Scientist: The target is a bacterial transcription activator effector binding domain-containing protein from Eubacteriales.

Target sequence: MLKPYIVEKGVMRFVGRSAKMGGTKPTGEDIGSLFQNRSEIFEKVPNPVDDKFYGITINFCNSSKDSRQDYWLCKEVTCFWSGGETGKIERLKTDMETLVLPATRWLYIPTRYDDPFVRSLSPEEFKGDPSYLTPYVYGWGCLWLKENGYERQDYPIELEIYGLQDGYEKDNGGPGADLTLAIPLV

Starting minibinder sequence: MYSRELIKKLLKKFFKNMGKDLSDKELDELLDVFKVVEIDEEEEKIVLENGDRKITIKVFGDVIILRLKDGDDEFNHTLVIPIFDELKEELKKE

Colleague: All structures and outcomes here are computed predictions, not measurements.

Scientist: Take D to G at position 62 and L to M at position 79. The binder's loop residue D62 hydrogen-bonds to the backbone of target D154, and its strand residue L79 rests on target V100. Do these swaps favour binding or disfavour it?

Colleague: They strongly disfavour it in the prediction, which finds no reliable pose. Glycine may loosen the loop, but methionine could share the blame.

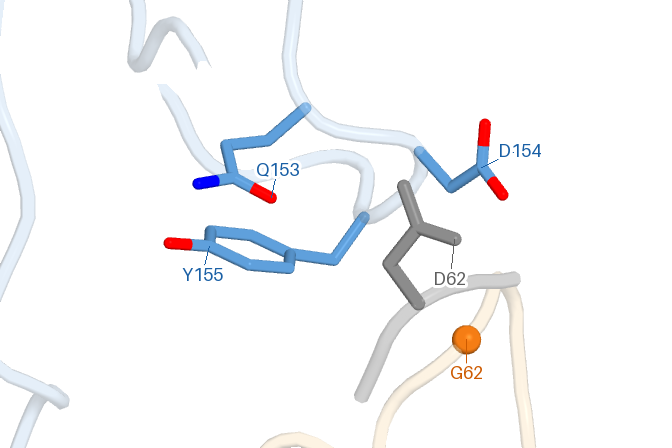
D to G at position 62 beside target Q153, D154 and Y155, with the old side chain gray, the new orange and the target blue. The close-ups each come from a single predicted structure, whose polar contacts are dashed; the description keeps to bonds found in a majority of the models.

Scientist: Should I expect N to Q at position 17 to leave binding intact? This helix residue only grazes target V100.

Colleague: Expect a change for the worse. Q17 hydrogen-bonds to target R13, but binder H77 trades packing on target I89 for T98, possibly costing more than the bond gains.

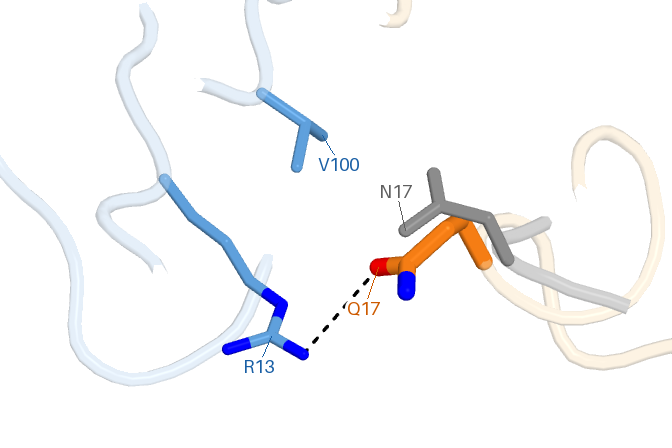
N to Q at position 17, with target R13 and V100.

Scientist: What about D to N at position 62 with V to S at position 80? D62 holds target D154, while V80 pairs backbones with target V100 and packs against L101, P102 and I157. Does binding improve?

Colleague: No, predicted binding declines steeply, leaving no trustworthy pose. Small, polar serine probably suits that hydrophobic patch poorly, though neither swap is isolated.

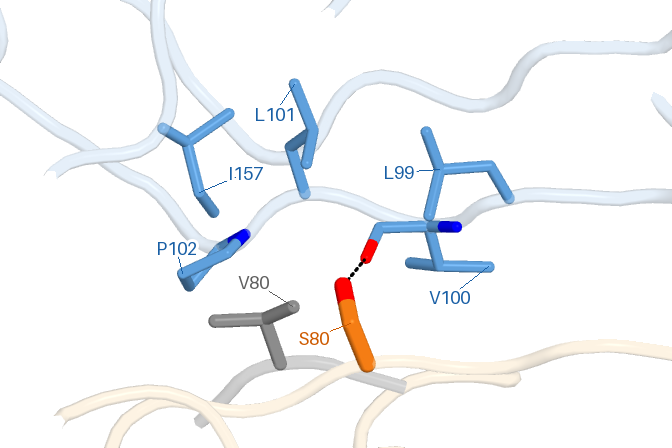
V to S at position 80, with target L101, P102 and I157.

Scientist: Does a variant with E to K at position 44 and V to R at position 80 lose affinity? E44 brushes target N62, and V80 sits in that patch.

Colleague: Yes, much predicted affinity is lost, and the pose is again uncertain. A bulky charge among hydrophobic residues is the likelier cause, but lysine may contribute.

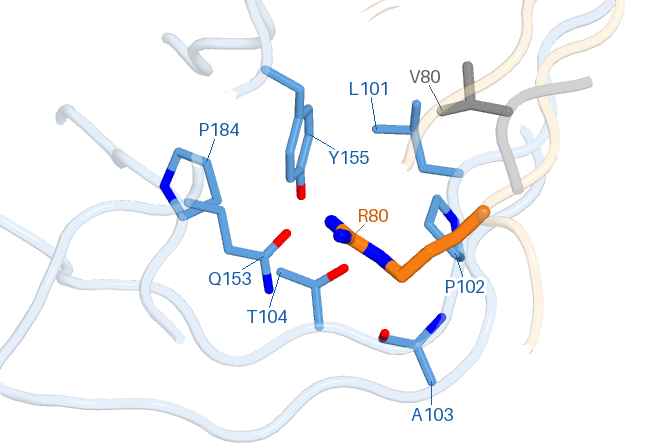
V to R at position 80, laid onto the earlier design's pose, near target L101, P102 and Y155.

Scientist: Would I to V at position 65 and H to N at position 77 disrupt binding? Both lie in strands: I65 touches target F60, while H77 packs on target F80 and I89 and hydrogen-bonds to T98.

Colleague: Yes, modelled binding is badly disrupted, and the pose shifts. V65 still reaches target F60. N77 keeps the hydrogen bond but loses the packing, suggesting the ring matters.

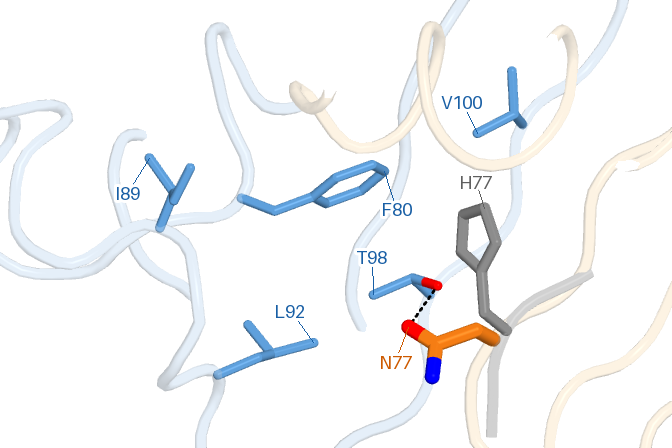
H to N at position 77, with target F80, I89 and T98.

Scientist: Consider G to H at position 19, a loop residue skimming target G87, and V to M at position 80, in the hydrophobic patch. Favourable or unfavourable?

Colleague: Very unfavourable, as computed. H19 meets target R13, and M80 exchanges target L101 for I58. The binder shifts, and its D62 loses some hold on target D154. Shape may matter at 80 as well as hydrophobicity, though histidine could be responsible.

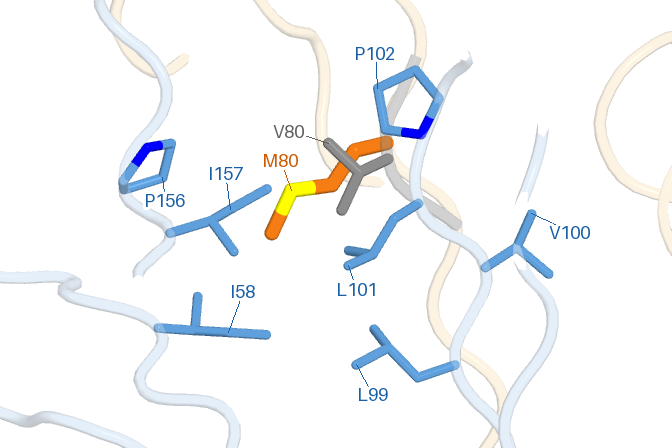
V to M at position 80, with target I58, L101, P102 and I157.

Scientist: Should V to I at position 63 and N to Q at position 76 change binding? In the binder's strands, V63 touches target Y155, while N76 touches target E97 and pairs backbones with T98.

Colleague: The prediction changes greatly for the worse. Those contacts survive, and Q76 adds a hydrogen bond to target E97, but binder H77 loses target I89 and binder V80 loses target I157. Extra bulk may unseat the strand.

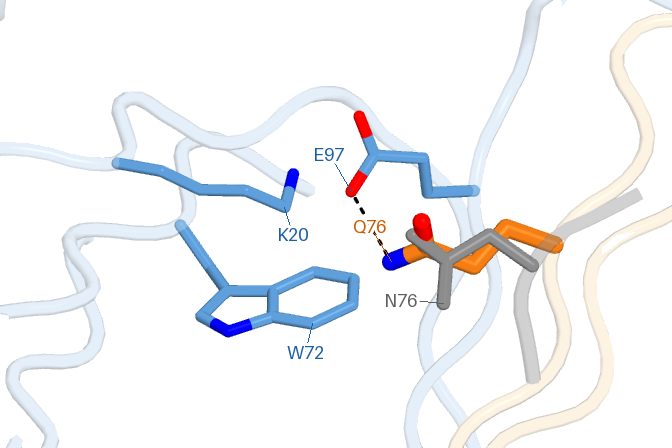
N to Q at position 76, with target K20, W72 and E97.

Scientist: Try D to N at position 62, against target D154, with K to E at position 69, a strand lysine near target K20. Does this improve on the running best?

Colleague: Yes, predicted binding improves, and both swaps carry forward. In a shifted pose, N62 keeps the backbone pairing with target D154, hydrogen-bonds to Q153 and packs on Y155. E69 has no steady partner. Each swap plausibly relieves a like-charge repulsion, so credit can't be assigned. This also points to serine as the problem in the earlier N62 variant.

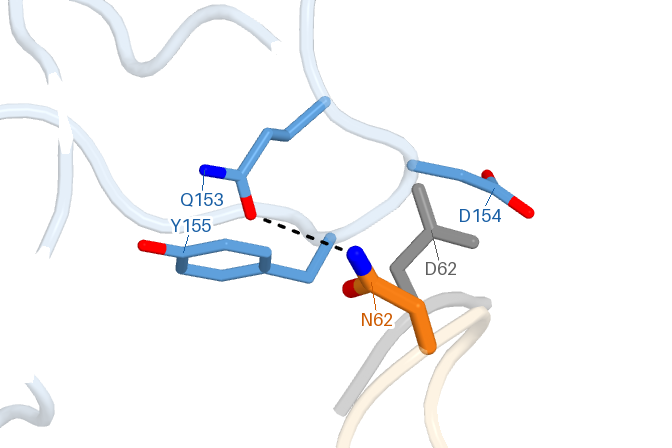
D to N at position 62, with target Q153, D154 and Y155.

Scientist: Does E to G at position 94 cost affinity? This last binder residue has no lasting target contact.

Colleague: No, predicted affinity is preserved. Glycine makes no steady contact either, which probably explains it. The running best stands.

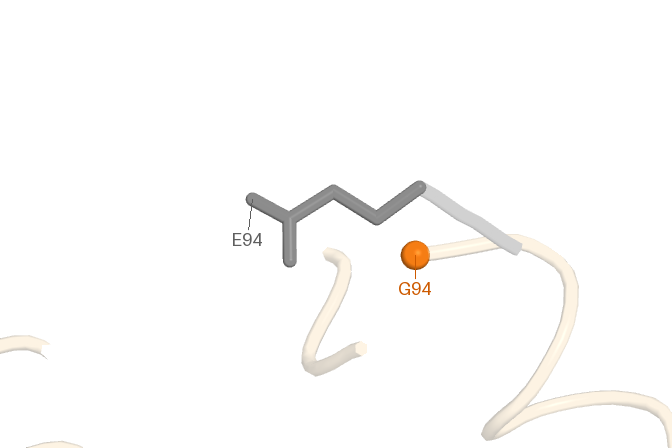
E to G at position 94, with no target residue close enough to draw.

Scientist: Would D to A at position 40 and N to M at position 62 disrupt binding? Strand residue D40 grazes target K65, and N62 engages target Q153, D154 and Y155.

Colleague: Yes, modelled binding suffers, and the pose moves. A40 has no steady contact, and M62 keeps only the backbone pairing with target D154. Methionine can't replace the amide's hydrogen bonding, though losing the acid at 40 may also count.

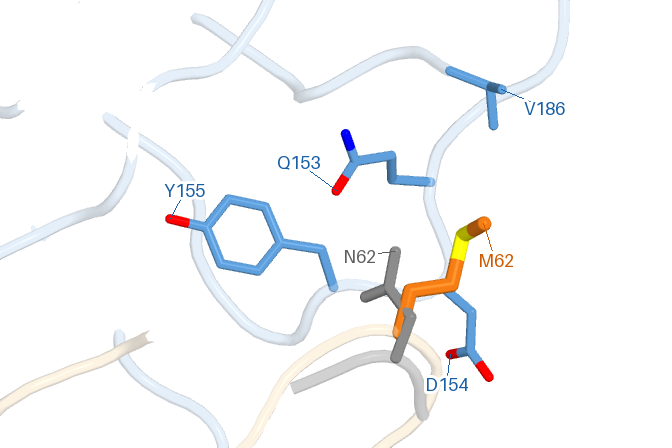
N to M at position 62, with target Q153, D154 and Y155.

Scientist: Do T to R at position 56 and K to I at position 58 favour binding? Both strand residues touch target F60, and K58 also touches target C61 and hydrogen-bonds to target N62.

Colleague: They seem neutral in the prediction, so neither is kept. R56 has no steady contact and I58 retains only target F60, suggesting the lost contacts matter little.

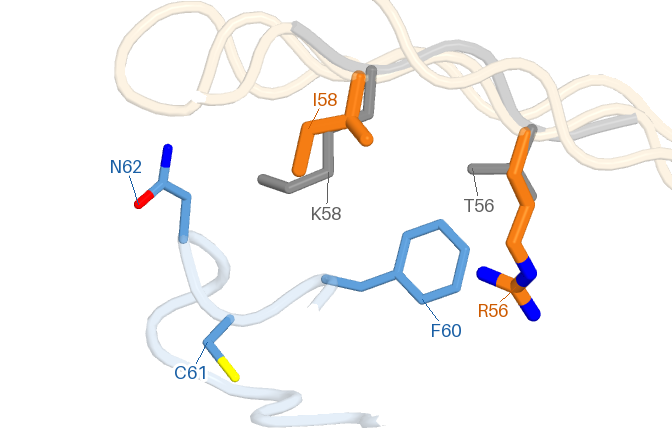
K to I at position 58 and T to R at position 56, with target F60, C61 and N62.

Scientist: In the running best, binder N17 now hydrogen-bonds to target R13 and packs on V100. Should N to Q at position 17 leave binding intact?

Colleague: Expect a change for the better, and Q17 is kept. It holds the same contacts, while binder M18 gains a backbone hydrogen bond to target W81, F75 reaches target T94, and N76 trades bonds to target S18 and E97 for D70. Since this swap hurt earlier, the longer amide probably suits only the shifted pose.

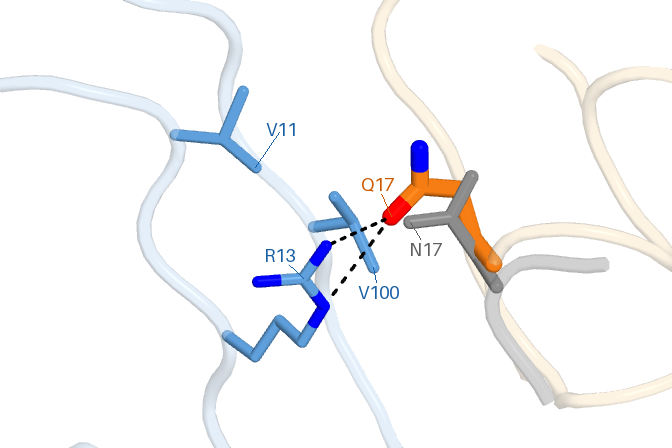
N to Q at position 17, with target V11, R13 and V100.

Scientist: Does E to P at position 43 improve on the running best? This loop residue lightly touches target S63 and S64.

Colleague: No, computed binding is on a par, and glutamate stays. P43 packs on target N62. Binder K58 gains a salt bridge to target D66 as binder E42 loses one to target K65, perhaps an even trade.

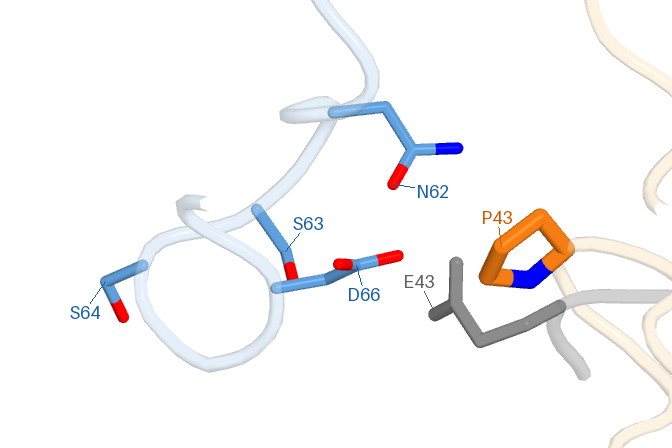
E to P at position 43, with target N62, S63, S64 and D66.

Scientist: Does F to Y at position 15 lose affinity? This helix residue lies against target I89.

Colleague: Yes, predicted affinity falls. Y15 keeps that packing, but binder N76 loses target D70 for its former partners, and binder R67 nears the like-charged target K20. How the hydroxyl would cause this is unclear.

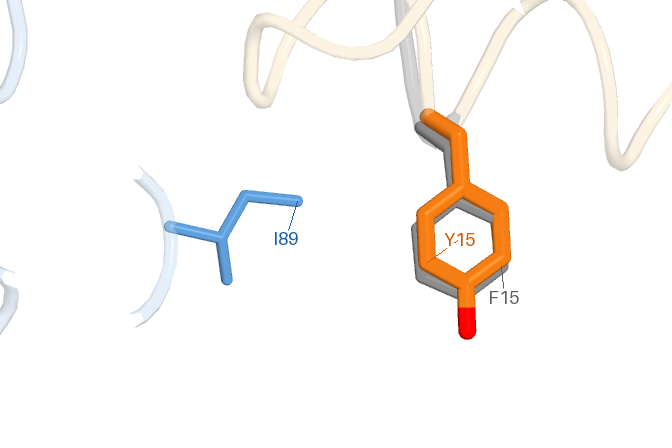
F to Y at position 15, with target I89.

Scientist: Would N to T at position 76 and L to F at position 79 disrupt binding? N76 bonds to target D70, E97 and T98 and packs on W72; L79 touches target V100.

Colleague: Yes, severely in the model, with a shifted pose. T76 keeps the backbone pairing but loses target D70 and W72. F79 still touches target V100, but binder Q17 no longer does. Threonine may fall short, or phenylalanine may crowd its neighbour.

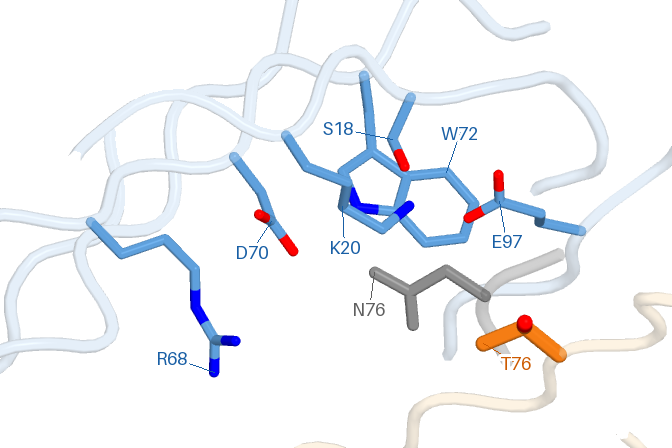
N to T at position 76, with target D70, W72 and E97.

Scientist: Do K to E at position 20 and K to A at position 58 favour binding? The binder's loop residue K20 now barely reaches target G87, and K58 just brushes target D66.

Colleague: They favour it in the prediction, and both are kept. E20 packs on target G87, A58 has no steady contact, and binder R67 loses its salt bridge to target D70. These contacts don't explain the gain, though shedding positive charge might help.

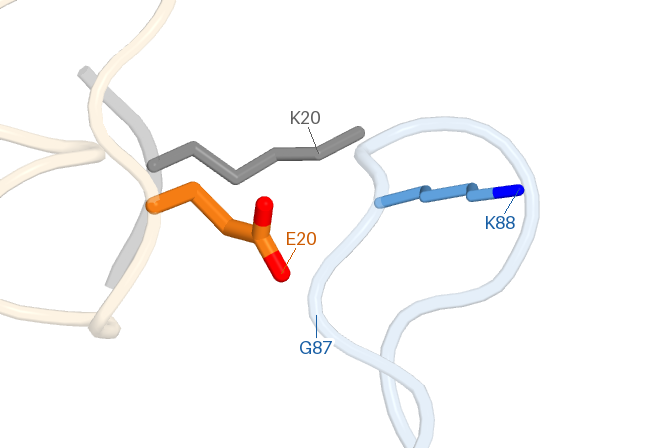
K to E at position 20, with target G87 and K88.

Scientist: Which design is best overall?

Colleague: That one, carrying Q17, E20, A58, N62 and E69. It is predicted to bind far better than the start, with a confidently modelled interface.

Final sequence: MYSRELIKKLLKKFFKQMGEDLSDKELDELLDVFKVVEIDEEEEKIVLENGDRKITIAVFGNVIILRLEDGDDEFNHTLVIPIFDELKEELKKE

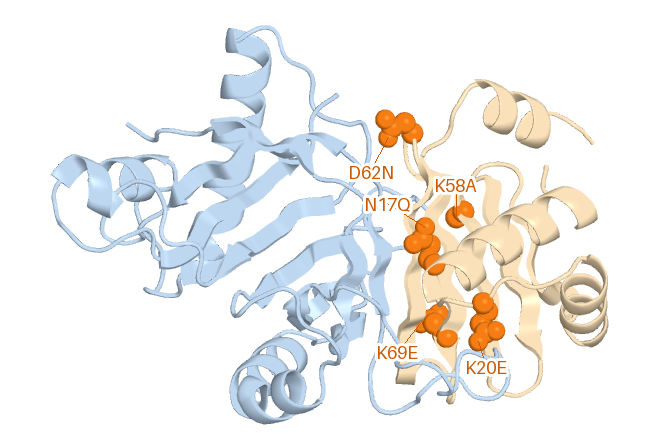
The final complex, with the target pale blue, the binder pale orange and the changed side chains as orange spheres.

Scientist: What does this target want from a binder?

Colleague: The predictions favour a binder strand, positions 76 to 80, pairing backbones with target T98 and V100. Along it they prefer asparagine at 76 for target D70 and W72, histidine at 77 for packing and bonding to target T98, leucine at 79, and compact valine at 80 against target L101, P102 and I157. That evidence comes from paired swaps, so individual roles are inferred.

Nearby, they favour hydrophobic binder residues against target F60 and Y155, a neutral amide at 62 beside target Q153 and D154, glutamate at 69 facing target R68, and, in this pose, glutamine at 17 reaching target R13. Positions 43, 56, 58 and 94 look tolerant. The predictions argue against tyrosine at 15, probably against polar or longer side chains at 80 and like charges across the interface, and against gaining a hydrogen bond at the expense of packing.